# Editing a minibinder against a diguanylate cyclase

Target, a gammaproteobacterial diguanylate cyclase: MQQEYQRFVRSGNTVSLIMFDIDHFKKVNDTYGHQPGDDVIKSVASLVLETKRDIDIAGRYGGEEFGIILANTCADSAKVFAERLRQRVEQTVVDTGEHKIQFTISLGISEASSDIDNYKAWLKQADAALYASKRGGRNQSSVYKEGMEME

Starting binder, 94 residues: QKEKRREIFRRLIKLFSNFIFDFALENDEYHKDFFEFIFESYLPLLELFANAENGEDPLETLKQLMASVFDYVEEFRKEREKERKKREEEERKR

Folding the sequences together gives this model.
């Protein structure tokens, strides 16, 4: 079941979803090897934990993709959070001993609403916004707007 | 008593959040299913947390969610161990 998303939305509470991806992660692995790529992943994970609140939940959605649920957070506030995380990532140097690696992330944001049928549709909207960030030049965050292309 | 339960909640949610992330970092092949399970299951807890001033007590719901996640992780580890044993048995036949 099935209806937990719609129940939450009808309660009048707010929540936002961020999906984000490490820009050019394949190039990091191709340039530096698999172990430095893992160090980049761990650095991102640490920055997420340092930036989010304890009630917020973060997870790894894919190899270089992450998701964050921001409790009690509308899209505008989620944008502030996303930009803070993006800037912290941009300012971080991952030091593997042999290499110093800088990288960026791109982020997509969707606020839950009654217009969104379920969790999967909500996730698709965040993913569409993420795709828009990547197409717009990467290293940026975007809030979902109706009409954005799916990847 | 309510103040103590809220402090317990804050400590548990922090440990739980760290556990989720640590598990997700270890197991990249199953991240999508785990992520979807967690995120869909978490919304009832967020509703209770938002309504805590209305007499709701989110601690028991958090405990139930934690138990469900631990069961999921335990089943995942059992299946992974089962596959490892199958591969070892196949290698012995060679």
């Amino acid at each position: 079941m099935q209806q937990e998303y719609q129940r939450f939305v009808r309660s009048g509470n707010t929540v936002s979803l961020i999906m984000f991806d490490i820009d050019h992660f394949k190039k990091v692995n191709d340039t530096y090897g698999h172990q430095p790529g893992d160090d980049v992943i761990k650095s991102v994970a640490s920055l997420v934990l340092e930036t989010k609140r304890d009630i917020d939940i973060a997870g790894r959605y894919g190899g270089e993709e992450f998701g964050i649920i921001l409790a009690n957070t509308c899209a505008d506030s989620a944008k502030v959070f996303a930009e803070r995380l993006r800037q912290r990532v941009e300012q971080t140097v991952v030091d593997t001993g042999e290499h110093k690696i800088q990288f960026t992330i791109s982020l997509g944001i969707s606020e839950a609403s009654s217009d969104i049928d379920n969790y999967k549709a909500w996730l698709k909207q965040a993913d569409a916004a993420l795709y828009a960030s990547k197409r717009g030049g990467r290293n940026q965050s975007s809030v979902y707007k109706e009409g954005m292309e799916m990847e | 008593q309510k103040e103590k339960r809220r402090e317990i909640f804050r400590r548990l949610i922090k440990l739980f959040s760290n556990f989720i992330f640590d598990f997700a970092l270890e197991n990249d092949e199953y991240h999508k299913d785990f992520f979807e399970f967690i995120f869909e299951s978490y919304l009832p807890l967020l509703e209770l947390f938002a309504n805590a001033e209305n007499g709701e007590d989110p601690l028991e719901t958090l405990k139930q969610l934690m138990a469900s996640v631990f069961d999921y992780v335990e089943e995942f580890r059992k299946e992974r161990e089962k596959e490892r044993k199958k591969r070892e048995e196949e290698e012995r036949k060679r």

The binder rests two helices on the target. Helix 1 runs from target K52, D54 and I55 to a hydrophobic patch around A45, V48, L49 and F66. Helix 2 crosses strands bearing target L17, G59, G67 and I69, near Y61 and Y119.

All structures and binding outcomes here are computed, not measured. Each variant is made from the reference, the best design so far, and edits always name binder residues.

## 1. E29S + F39M + L43V

Binder F39 spans target L17, I57, G67–I69 and Y119, while L43 touches target Y5 and F8. E29, in a binder loop, has no steady contact.

E29S + F39M + L43V is likely an improvement, and becomes the reference. M39 and V43 both reach target Y119 and W122, while S29 stays free. Slimmer hydrophobic side chains may fit better against these aromatic rings, though no edit is tested alone.

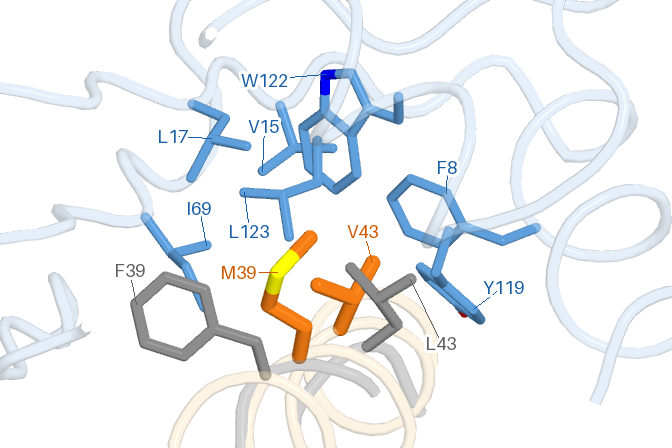
F39M and L43V near target F8, I69, Y119 and W122, with old side chains gray, new ones orange and target residues blue. Throughout, dashed lines are the polar contacts of just the one model drawn; the text goes by what most predictions agree on, which may be fewer bonds.

## 2. A24S + N51F

Binder A24 lies against target R60 and hydrogen-bonds to it through the backbone. N51 has no lasting partner.

The model says A24S + N51F strengthens the interface, so both edits are kept. S24 touches target G59 and R60 and hydrogen-bonds to the R60 backbone, while F51 meets target Y5. A small polar residue plausibly suits the close approach to the strand, and the ring adds nonpolar contact.

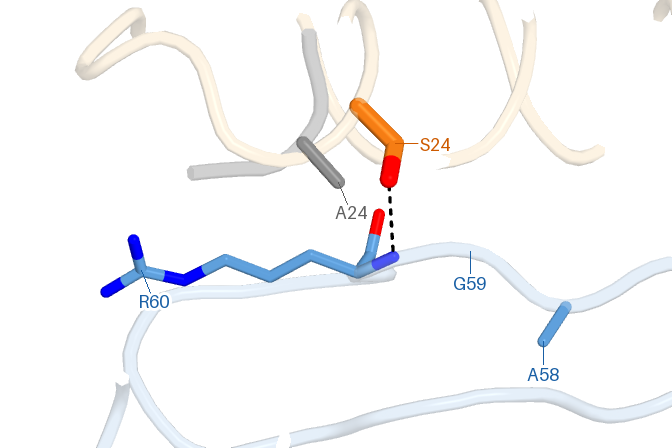
A24S beside target A58, G59 and R60.

## 3. S17E + E47Q

Binder S17 hydrogen-bonds to target K52 and the D54 backbone. E47 grazes target I116.

Given S17E + E47Q, the model expects greatly diminished binding, and the reference stands. E17 forms a salt bridge with target K52, and Q47 bonds to the target S114 backbone, but binder F21 loses target V48 and F66. The longer glutamate may lift helix 1, costing more in packing than the charge pair returns.

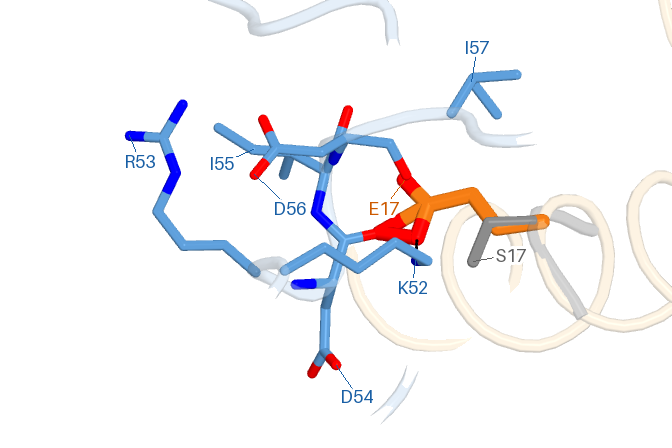
S17E beside target K52 and D54.

## 4. I13E + K32M + E47Y

Binder I13 rests on target I55, K32 lies along target Y61 with a backbone hydrogen bond, and E47 skims target I116.

The I13E + K32M + E47Y variant shows sharply reduced predicted binding and is discarded. The model cannot place it reliably. Repulsion between E13 and target D54 is one possible cause.

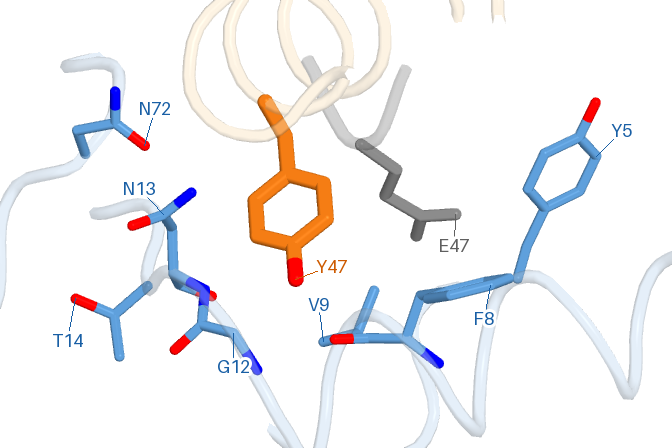
E47Y, laid onto the reference pose, near target F8, G12 and N13.

## 5. E40W + Y42S

Binder E40 touches target Y119. Y42 covers target I57 and hydrogen-bonds to the I55 backbone.

Carrying E40W + Y42S, the binder is predicted to underperform the reference, which stays. W40 reaches target M1 and Y119, but S42 loses the hydrogen bond and only brushes target I57 and I69. The pose shifts, perhaps because serine is too short to replace tyrosine's anchor.

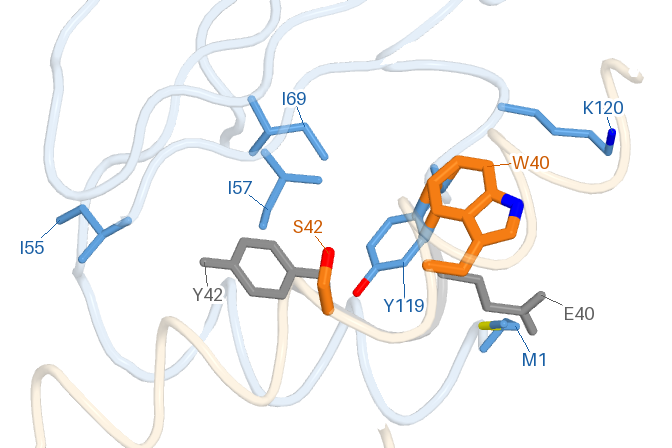
E40W and Y42S near target M1, I55, I57 and Y119.

## 6. F35T + M39F

Binder F35 contacts target L17, G59, Y61, G67 and I69. M39 touches target L17, Y119 and W122.

Introducing F35T + M39F lowers predicted affinity, so neither is kept. The binder shifts, with F39 taking over much of the surface F35 covered and leaving target Y119 and W122. T35 bonds to the target R60 backbone, but one ring apparently cannot do the work of both original side chains.

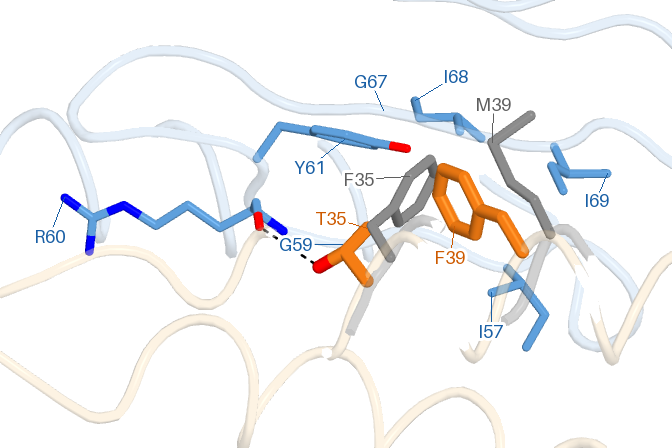
F35T and M39F near target G59, Y61, G67 and I69.

## 7. F21R + A50V

Binder F21 sits among target A45, V48, L49, A58, G59 and F66. A50 touches target N13.

F21R + A50V is likely a major setback and is dropped. No dependable pose emerges. Forcing a charge into this hydrophobic patch is the probable cause, although V50 may contribute.

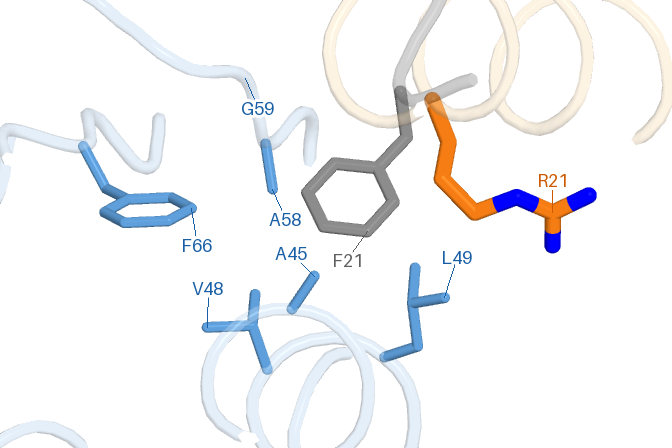
F21R among target A45, V48, L49 and F66.

## 8. E47R + F51V

Binder E47 lightly contacts target I116, and F51 leans on target Y5.

The model says E47R + F51V leaves the interface about as strong, so the reference is retained. R47 bonds to the target S113 backbone, while V51 has no steady contact. Either these edge positions matter little or the two effects cancel.

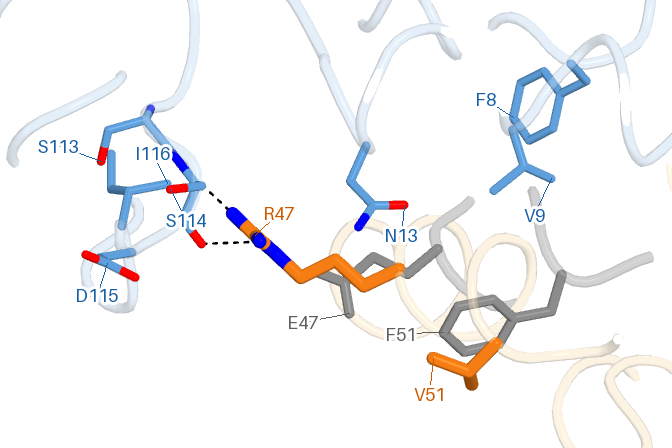
E47R and F51V near target F8, S113 and I116.

## 9. I13A + F35L + M39N

Binder I13 touches target I55, while F35 and M39 together cover target L17, G67, I69 and nearby aromatic rings.

Given I13A + F35L + M39N, expected binding falls steeply, and the variant is set aside. A13 loses contact, L35 keeps only target Y61, and N39 just grazes target I69. The pose moves and helix 1 loses further contacts, suggesting that too much hydrophobic surface has gone.

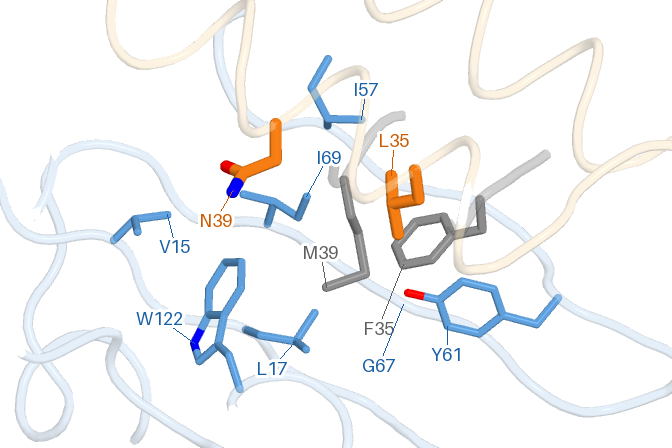
F35L and M39N near target L17, Y61, I69 and W122.

## 10. I13Q + E36I

Binder I13 lies against target I55. E36 hydrogen-bonds to target Y61 and touches Y119 and L123.

The I13Q + E36I variant shows improved predicted binding and becomes the reference. Q13 contacts both target D54 and I55, and I36 settles against target K120 and L123. Hydrogen bonds to target Y61 from binder positions 32 and 36 disappear. Nonpolar packing at 36 and a neutral amide at 13 may more than compensate.

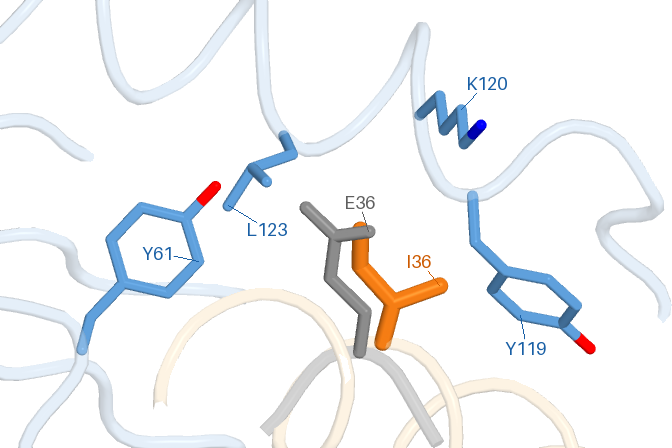
E36I near target Y61, K120 and L123.

## 11. Q13N + L25K

Binder Q13 spans target D54 and I55, and L25 contacts target A45 and R60.

With Q13N + L25K, the binder is predicted to fall far short of the reference, which stays. Its placement becomes uncertain. Lysine could be repelled by target R60, and asparagine may be too short to preserve glutamine's contacts.

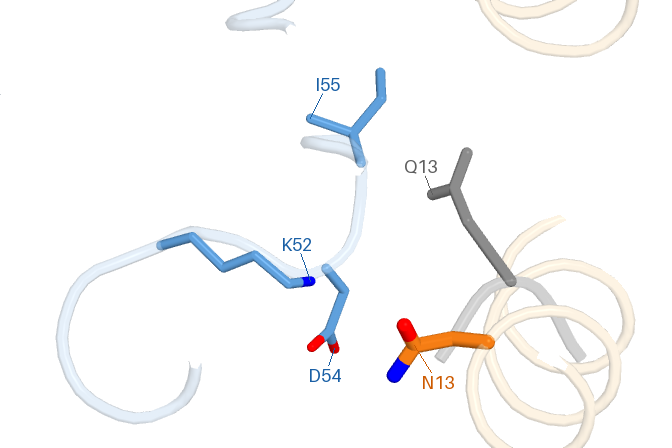
Q13N, laid onto the reference pose, near target D54 and I55.

## 12. F35W + V69T

Binder F35 covers target L17, G59, Y61, G67 and I69. V69, in binder helix 3, makes no steady target contact.

Introducing F35W + V69T lowers predicted affinity, and both are rejected. W35 trades target L17 for A58, binder F21 loses target F66, and T69 remains uninvolved. The larger ring may disturb the seating of helix 1, though T69 could affect the binder's own fold.

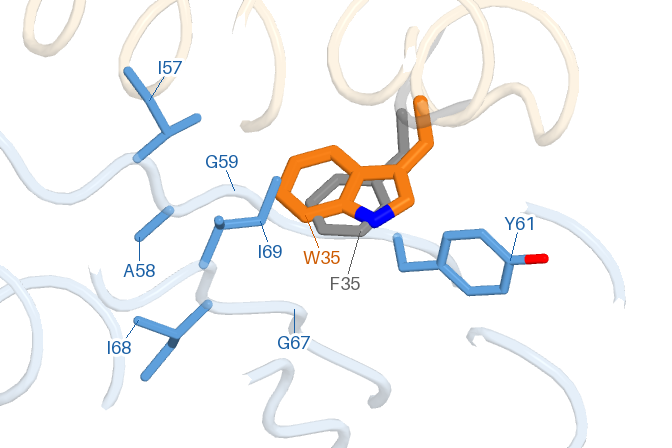
F35W near target A58, G59, Y61 and I69.

## 13. K14R + S17P

Binder K14 touches target D54, and S17 hydrogen-bonds to target K52.

K14R + S17P is likely a severe setback and is not kept. The model finds no convincing pose. Arginine preserves the charge, so suspicion falls on proline, which removes the hydroxyl and tends to break helices.

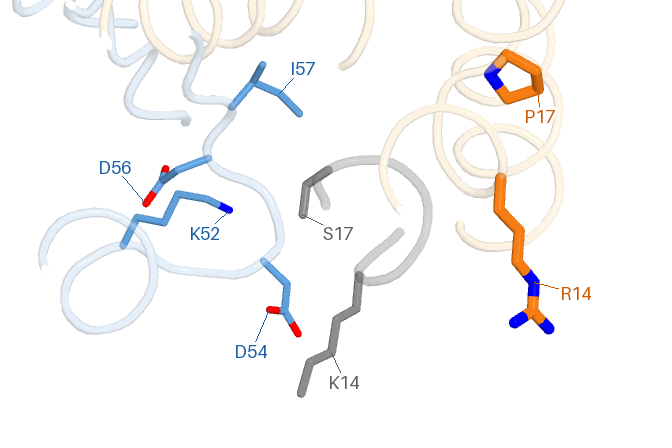
K14R and S17P, laid onto the reference pose, near target K52 and D54.

## 14. Q13Y + S24K + I38L

Binder Q13 contacts target D54 and I55, S24 fits against target G59 and R60, and I38 brushes target I57 and I69.

The model says Q13Y + S24K + I38L greatly weakens the interface, so the reference holds. No reliable complex forms in the prediction. A long, positive lysine beside target R60 seems a poor fit, but the other edits may share responsibility.

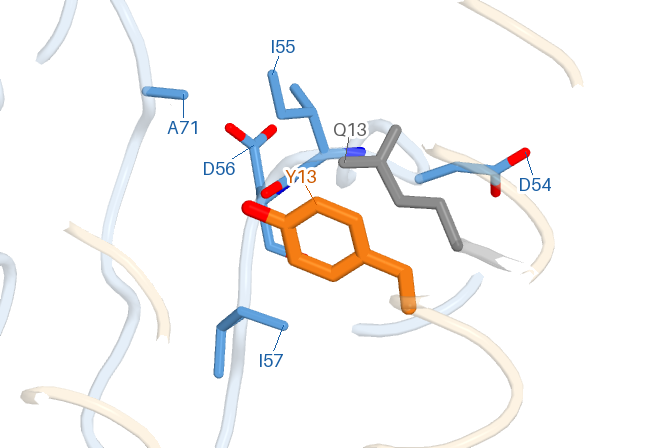
Q13Y, laid onto the reference pose, near target D54, I55 and D56.

## 15. M39T + P44Y + A50G

Binder M39 contacts target I69, Y119 and W122. P44 and A50 only skim target Y119 and I55, respectively.

Given M39T + P44Y + A50G, the model expects much weaker binding, and the edits are discarded. T39 loses target Y119, Y44 finds no partner, and G50 grazes target N13. Binder K14 gains a salt bridge to target D54, but F21 loses target G59 and F66. Shortening residue 39 and loosening the helix with glycine may unsettle the fit.

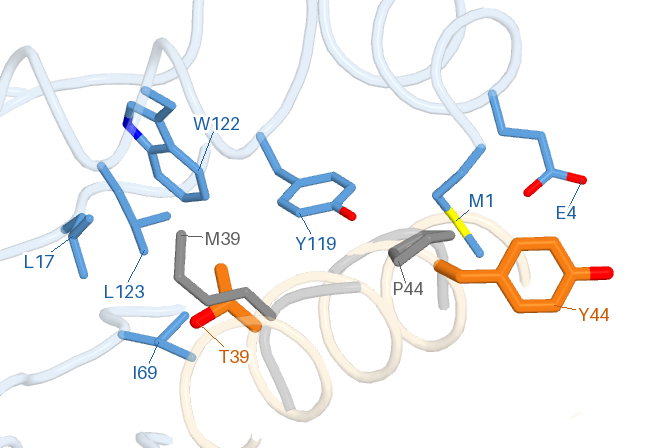
M39T and P44Y near target I69, Y119 and W122.

## What the predictions favor

The best design is variant 10, which combines I13Q, A24S, E29S, E36I, F39M, L43V and N51F and is predicted to bind far better than the start.

Final binder: QKEKRREIFRRLQKLFSNFIFDFSLENDSYHKDFFIFIMESYVPLLELFAFAENGEDPLETLKQLMASVFDYVEEFRKEREKERKKREEEERKR

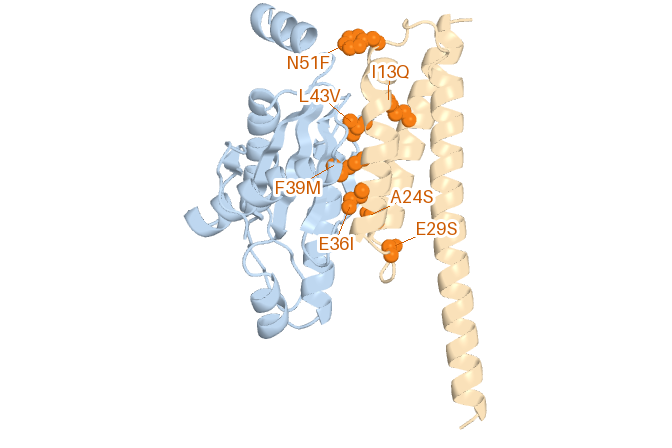
The final complex, with the target pale blue, the binder pale orange and side chains that differ from the start as orange spheres.

Because edits came in groups, individual preferences are inferences. The predictions favor a hydrophobic center, with binder F21 in the patch around target F66 and F35 across target G59, G67 and I69. Medium nonpolar side chains suit the neighboring surface: binder M39 and V43 against target Y119 and W122, and I36 against target L123.

Around that center, they favor small serines at binder 17 and 24, leucine at 25, neutral glutamine at 13, and Y42 reaching the target I55 backbone. Binder positions 47 and 51 appear more forgiving.

They disfavor charge at binder 21, lysine near target R60, proline at binder 17, resizing F35, and short polar residues at 39 or 42. New salt bridges and hydrogen bonds do not appear to repay lost hydrophobic packing.